# Side-chain edits in a minibinder for an RloB-like protein

The target was an RloB-like protein from Campylobacterales, possibly a single domain of it. Its binding site combined two helices, a strand and an adjoining loop. All structures and outcomes described here were computed, and none was measured experimentally.

Target sequence: MARKKLYTDNKEKSKDDFKRKKQIKEQVKSVLIACEDKISSPNYFKMIIKKLIEDKKITQDSLVIAKHEHVNPKGVLQDLLNHKKDDKTYKDFEHRWIVIDRDIARVNGGGHPKDDFLKALSEAKSKKVEVAYSNDCFEIWYLLHFVYRDTAISRDDVLKEVIKKLKDKNFTTFSKLNKENIKTKEMTELIFNELLELQETAIKNAKKLLENYAGSHNPENDNPSTRVFELVEILSKKIL

Starting minibinder, 74 residues: QLPPLTRFKVTEFRADGARRASIVTVLRYSVEDGIEYVDLESRNGRRVRMTLASFLFYYIDDDADDARDLLRRQ

Here is the predicted structure of the unmutated complex.
Amino acid sequence: MARKKLYTDNKEKSKDDFKRKKQIKEQVKSVLIACEDKISSPNYFKMIIKKLIEDKKITQDSLVIAKHEHVNPKGVLQDLLNHKKDDKTYKDFEHRWIVIDRDIARVNGGGHPKDDFLKALSEAKSKKVEVAYSNDCFEIWYLLHFVYRDTAISRDDVLKEVIKKLKDKNFTTFSKLNKENIKTKEMTELIFNELLELQETAIKNAKKLLENYAGSHNPENDNPSTRVFELVEILSKKIL
Amino acid sequence: QLPPLTRFKVTEFRADGARRASIVTVLRYSVEDGIEYVDLESRNGRRVRMTLASFLFYYIDDDADDARDLLRRQ
């Protein structure tokens, strides 16, 4: 029935458990992330995860990026809801996030209808999944590392401004950066490293920007805005 | 007679990271071109229209499905 060895070990184990519990209080909690973009946003968050693992703040199973299967907001939610690894599902994570762009529909057929975006917000809410949206695109998060901006900006102009700011900051690294290669894994990793020192500024700018819409938030229309800062805060250095 | 107004205790995220409780009154629920809307009044009497999805996303922390069902019965 009960073993004597277990009861004797409990006294010494209690002291060691206290030290482990103190270290656990400083760790980031479990987070599952599904990204609409195949390259930029998932590799950005992979760099955060890599840094936290290298700094021994999390284990490999604490922060997970779901397999990318879909390229639309509702499909990204399905990627999260269908996550299964080592008998863990999305329900086993304390924080569950999708990362999506508003990506307003364009005359040439790109982007998403407003209804598709709104359905994703509604279904995520019902499934207790948080949404890190960016209006119009994820790269607005990059831009907010350099400047505060509260006036509407197109996707193309966001990219132009981000490329200019990165080249101005570090021409040696970004001399060949352009619209075609900015979404590669290699460039995303270099961008993450360059922007890390500006991350607190980006969080401040994104919060200030979101406050400008207080009282009448319309994520589908609020250009520019992003909630990526909230996910970054959970992941980087704060225990929530 | 008008139907009873629905009041919600809501939490609003502030730029400084604070969450502040408030009360909003839903004056009207409607559907236009397949999109659900709510017309809101804050305690200060300000009126704003939001999509139902945005309202639930930003203002309702718990029981969003219950809130949705209640509003749809209006």

In the starting complex, the binder's first helix lay against target Leu118, Leu121, Val131 and Tyr133. This helix and the binder's strands also met the target loop from Gly215 to Glu220, while the binder's second helix reached target Ser122, Lys125 and Ser126. Each variant was made from, and compared with, the running best, initially this starting design. Edits always refer to binder residues.

## 1. Tyr59Ser

With Tyr59Ser, in the first helix, predicted affinity fell sharply. The tyrosine had hydrogen-bonded to the backbone of target Gly215, whereas the variant could not be placed reliably on the target. Serine retained a hydroxyl but was probably too short to deliver it to the loop.

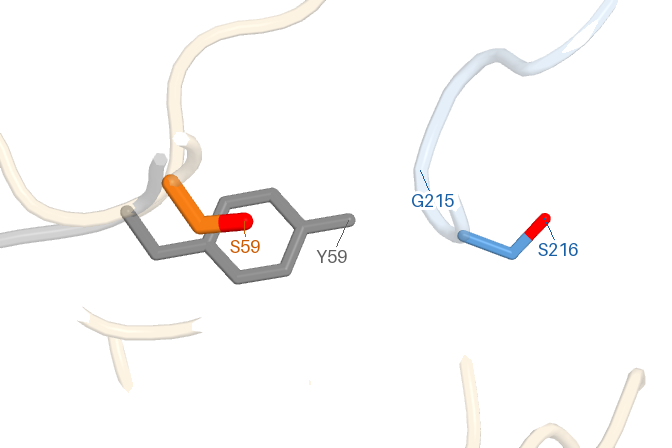
Tyr59Ser near target Gly215 and Ser216, with the old side chain in gray, the new one in orange and target residues in blue. The close-ups each come from a single predicted structure, whose polar contacts are dashed; the text follows the consensus of the predictions, so the two can differ.

## 2. Ile35Arg

The calculation strongly disfavored Ile35Arg, in the third strand. Isoleucine had only grazed target Lys114, Asp115 and Leu118, and arginine yielded no dependable binding geometry. A long, positively charged side chain may have been hard to accommodate beside the lysine and leucine, despite the nearby aspartate.

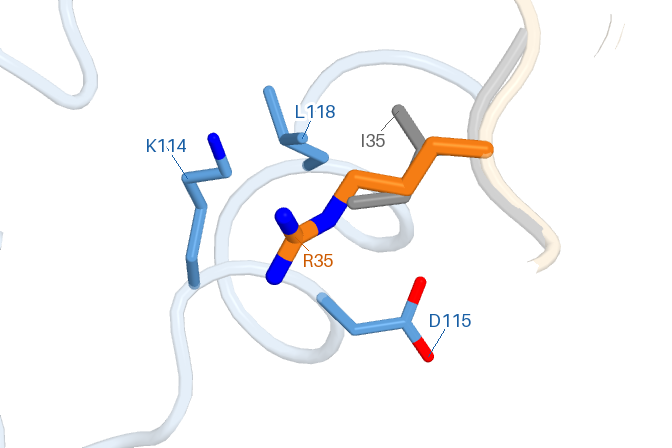
Ile35Arg, overlaid on the earlier pose, with target Lys114, Asp115 and Leu118.

## 3. Ser54Asp

Ser54Asp, in the first helix, caused a large fall in predicted affinity. Serine had formed a hydrogen bond with target Glu220, and no convincing complex emerged after the edit. Replacing a hydroxyl donor with a carboxylate presumably set two negative charges against each other.

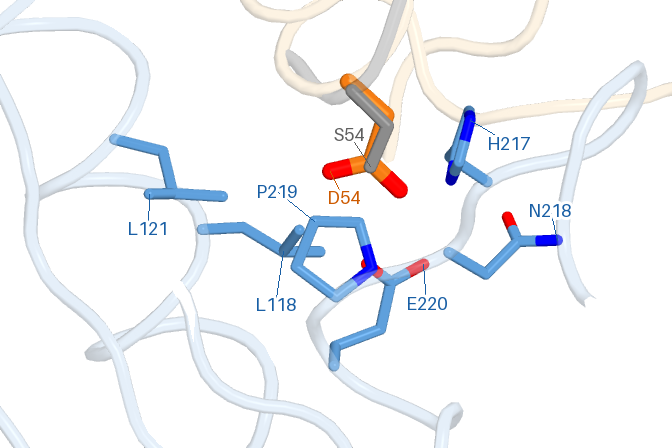
Ser54Asp, overlaid on the earlier pose, with target Leu118, Leu121 and His217 through Glu220.

## 4. Ala53Asn

Ala53Asn, in the same helix, was heavily disfavored by the calculation. The alanine methyl had rested against target Leu118, but with asparagine the binder's placement became uncertain. A larger, polar amide was probably a poor match for this close hydrophobic contact.

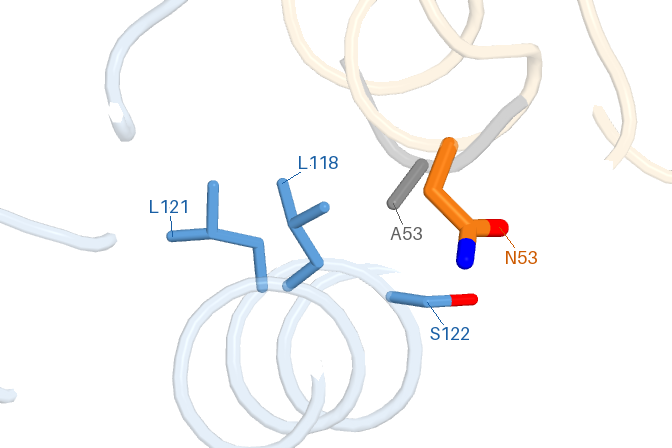
Ala53Asn beside target Leu118, Leu121 and Ser122.

## 5. Glu12Tyr

After Glu12Tyr, in the first strand, predicted affinity fell steeply. Glutamate had hydrogen-bonded to the backbone of target Gly215, and the variant had no well-defined bound position. The rigid aromatic ring may have been unable to reproduce that polar contact.

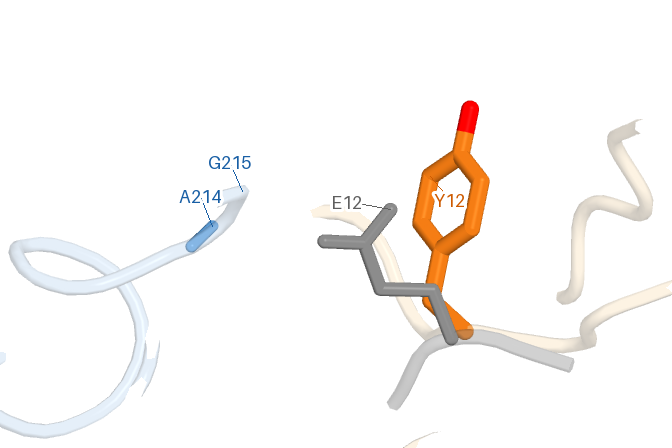
Glu12Tyr, overlaid on the earlier pose, with target Ala214 and Gly215.

## 6. Asp65Glu

Asp65Glu, in the second helix, left predicted affinity essentially unchanged and was not carried forward. The binder shifted, but glutamate hydrogen-bonded to target Ser126 as aspartate had. The position appeared to tolerate extra length when the carboxylate was preserved.

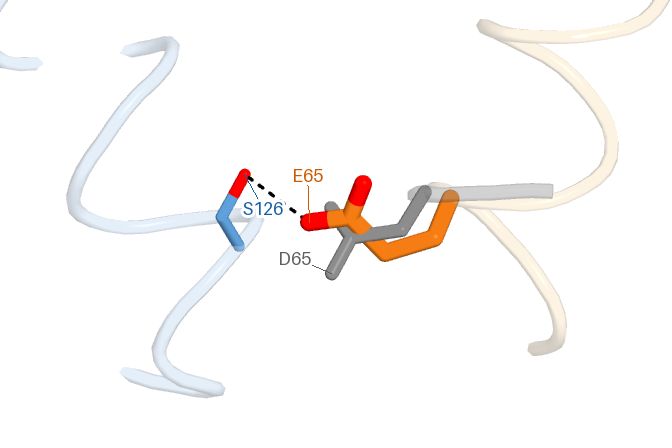
Asp65Glu beside target Ser126.

## 7. Ala64Asp

The neighboring edit Ala64Asp was strongly disfavored by the calculation. Alanine had lain against target Lys125, and although aspartate might have paired with that lysine, no reliable complex was obtained. Losing a small nonpolar contact, or adding charge to an already acidic stretch of the binder, may have been costly in this background.

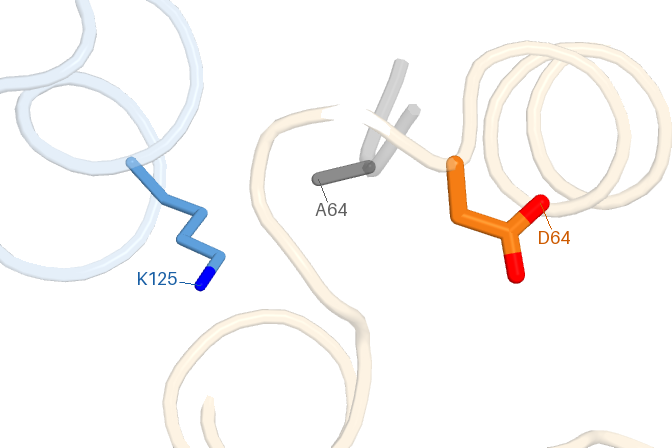
Ala64Asp, overlaid on the earlier pose, with target Lys125.

## 8. Asp65Ala

With Asp65Ala, predicted affinity fell, and the starting design remained the running best. Alanine could not make the side-chain hydrogen bond to target Ser126, and the binding geometry was unresolved. Together with the neutral glutamate edit, this suggested a preference for an acidic or polar group here.

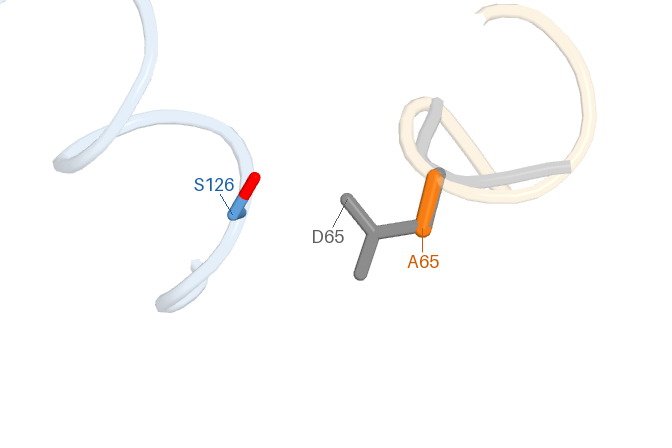
Asp65Ala, overlaid on the earlier pose, with target Ser126.

## 9. Thr51Ala

Thr51Ala, in the fourth strand, was favored by the calculation, and the variant became the running best. Alanine preserved threonine's contact with target Leu118, and its backbone gained a hydrogen bond to target Glu220. Removing the branched side chain may have let the strand settle more comfortably.

As the binder shifted, its Phe13 met target Leu210, and its Arg19 formed a salt bridge with target Glu230 while approaching the like-charged Arg227. Hydrogen bonds from binder Tyr58, Asp65 and Arg68 to target Tyr133, Ser126 and Ser122, respectively, disappeared. The gain therefore could not be assigned to one contact.

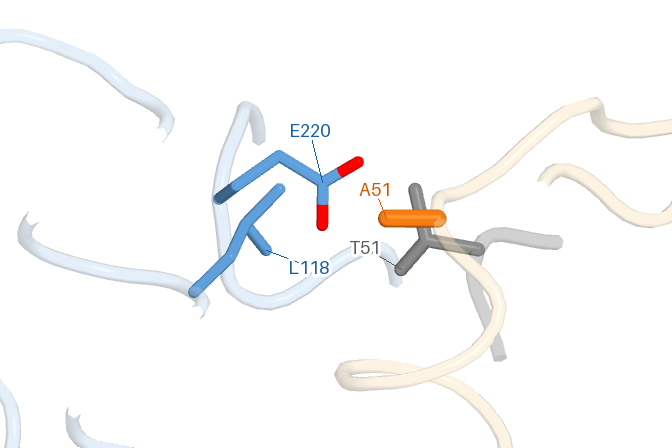
Thr51Ala with target Leu118 and Glu220.

## 10. Ser54Thr

When Ser54Thr was added to the Ala51 design, predicted affinity fell. Threonine kept serine's contact with target Pro219 and its hydrogen bond to Glu220, and also pressed against that glutamate. However, binder Tyr59 lost a hydrogen bond to the backbone of target Ser216, suggesting that the extra methyl disturbed the fit along the loop.

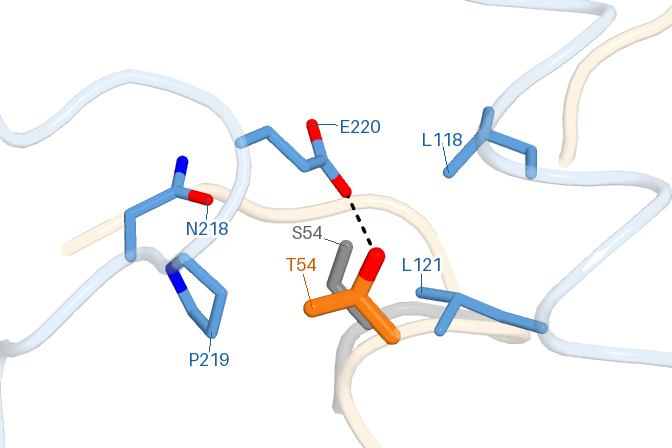
Ser54Thr with target Leu118, Leu121, Asn218, Pro219 and Glu220.

## 11. Ser54Met

Ser54Met brought a steep fall in predicted affinity. Serine's contacts with target Pro219 and Glu220 gave way to an uncertain binding arrangement. Methionine lacked the hydroxyl and was probably too large for the space.

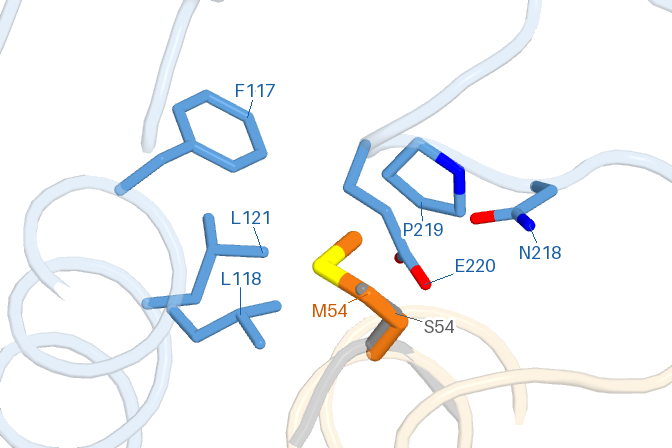
Ser54Met, overlaid on the earlier pose, with target residues including Phe117, Pro219 and Glu220.

## 12. Ile35Met

Ile35Met was disfavored by the calculation. In the running best, isoleucine sat against target Leu118, while the methionine variant could not be positioned with confidence. Hydrophobicity alone seemed insufficient, and the compact branched shape, which also suits a strand, may have been what both methionine and arginine lacked.

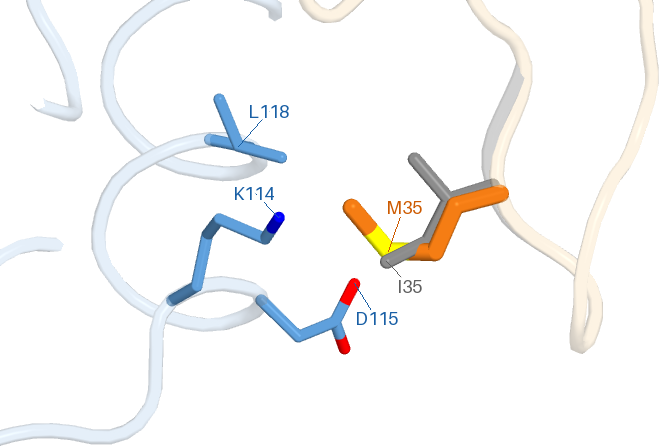
Ile35Met, overlaid on the earlier pose, with target Lys114, Asp115 and Leu118.

## 13. Ser54Asp

Ser54Asp was tried in the Ala51 background, and predicted affinity again fell sharply. Serine had touched target Pro219 and hydrogen-bonded to Glu220, but aspartate gave no trustworthy complex. The binder's earlier shift had apparently not relieved the likely charge repulsion.

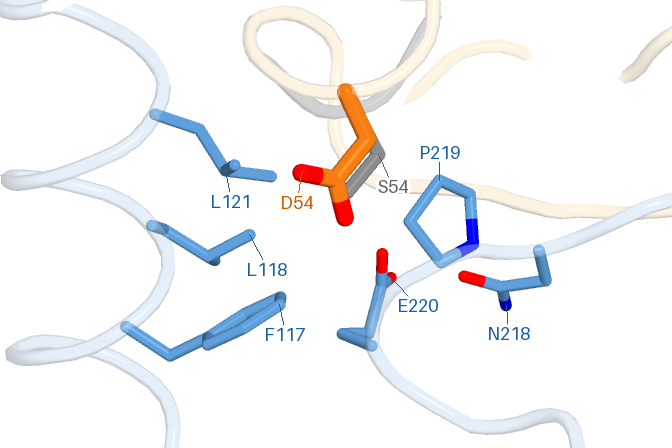
Ser54Asp, overlaid on the earlier pose, with target residues including Leu118, Pro219 and Glu220.

## 14. Tyr58Phe

With Tyr58Phe, in the first helix, predicted affinity rose greatly, and the edit joined Thr51Ala in the running best. Tyrosine had contacted target His217 and Pro219. Phenylalanine kept both contacts and also reached target Tyr133, Leu210 and Arg227. The tyrosine had already lost its hydrogen bond to Tyr133, so removing the hydroxyl plausibly avoided burying an unpaired polar group.

The binder moved again, gaining a hydrogen bond from its Glu12 to target His217, a salt bridge from its Arg14 to target Glu211, and contact between its Ala15 and target Lys207. Binder Phe13 left target Leu210, and binder Arg19 left both target Glu230 and Arg227.

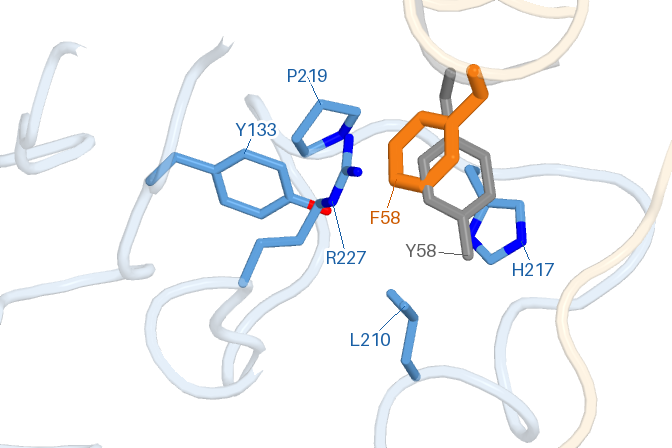
Tyr58Phe among target Tyr133, Leu210, His217, Pro219 and Arg227.

## 15. Phe57Asn

Phe57Asn, at the adjacent helical position, was strongly disfavored by the calculation. The ring had nestled against target Leu121, Val131, Tyr133 and Arg227, and without it no reliable placement was found. A small amide probably could not cover this largely hydrophobic patch.

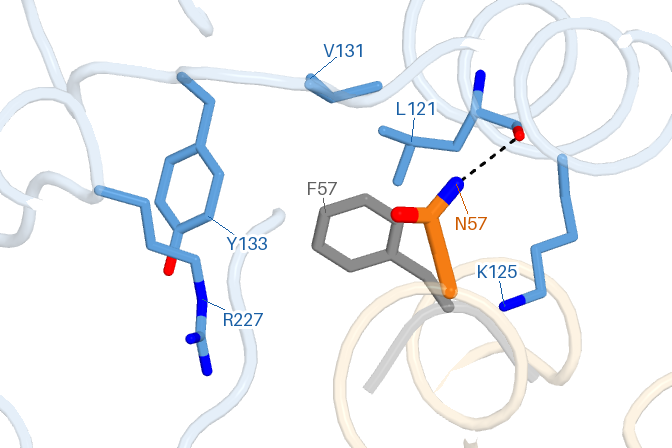
Phe57Asn with target Leu121, Lys125, Val131, Tyr133 and Arg227.

## 16. Ser42Tyr

Ser42Tyr, in the third strand, produced a rise in predicted affinity and was carried forward with Thr51Ala+Tyr58Phe. Serine had made no consistent contact with the target. In a shifted complex, tyrosine lay against target Gly215 and hydrogen-bonded to its backbone. The longer side chain apparently bridged a gap to the loop, where glycine leaves the main chain accessible.

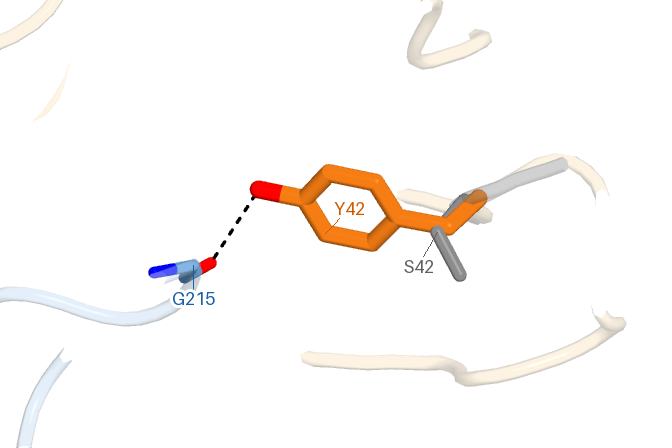
Ser42Tyr beside target Gly215, with the old binder overlaid on the new pose.

## 17. Ser54Arg

With Ser54Arg, predicted affinity fell far below that of the running best. Serine had still hydrogen-bonded to target Glu220, whereas the arginine variant had no clear binding geometry. Even a complementary charge did not compensate, which pointed to limited room as a constraint shared by all the replacements at this position.

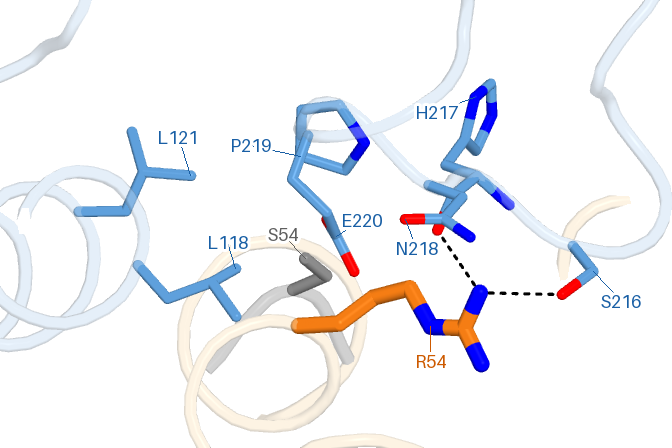
Ser54Arg with target Leu118, Leu121 and Ser216 through Glu220.

## 18. Ala64Asp

Ala64Asp, made on the running best, left predicted affinity about level and was not retained. Alanine had touched target Lys125, while aspartate had no persistent partner. The binder shifted so that its Leu56 contacted Lys125 and its Asp62 formed a salt bridge with that lysine, while its Asp65 and Arg68 lost hydrogen bonds to target Ser126 and Ser122. These changes may have balanced out. The contrast with variant 7 suggested that the edit's cost depended on the rest of the interface.

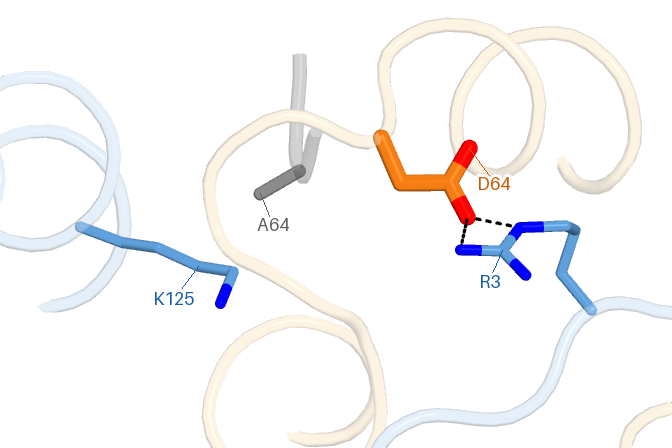
Ala64Asp with target Arg3 and Lys125.

## The final design and the target's preferences

The best design overall was variant 16, Ser42Tyr+Thr51Ala+Tyr58Phe. Its predicted affinity was far above that of the starting design, and its interface was modelled with confidence.

Final sequence: QLPPLTRFKVTEFRADGARRASIVTVLRYSVEDGIEYVDLEYRNGRRVRMALASFLFFYIDDDADDARDLLRRQ

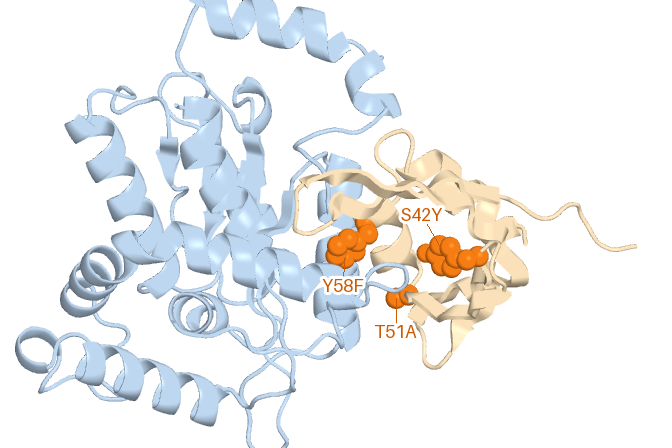
The whole final complex, with the target in pale blue, the binder in pale orange and side chains that differ from the start as orange spheres.

The predictions favored an interface centered on the binder's first helix, with phenylalanines at positions 57 and 58 covering target Leu121, Val131, Tyr133, Leu210 and Pro219. Around target Leu118, they preferred compact nonpolar side chains: alanine at binder positions 51 and 53 and isoleucine at 35. At the target loop, they favored hydrogen bonds to the Gly215 backbone from binder Glu12, Tyr42 and Tyr59, and a small hydroxyl donor, Ser54, facing target Glu220.

The calculation disfavored every larger or charged replacement of binder Ser54, added polarity at positions 53 and 57, longer side chains at 35, tyrosine at 12 and serine at 59. The second helix was more accommodating. Either acidic residue served at position 65, although alanine was disfavored there, and aspartate at 64 was tolerated only in the design whose predicted affinity had already been raised by edits elsewhere.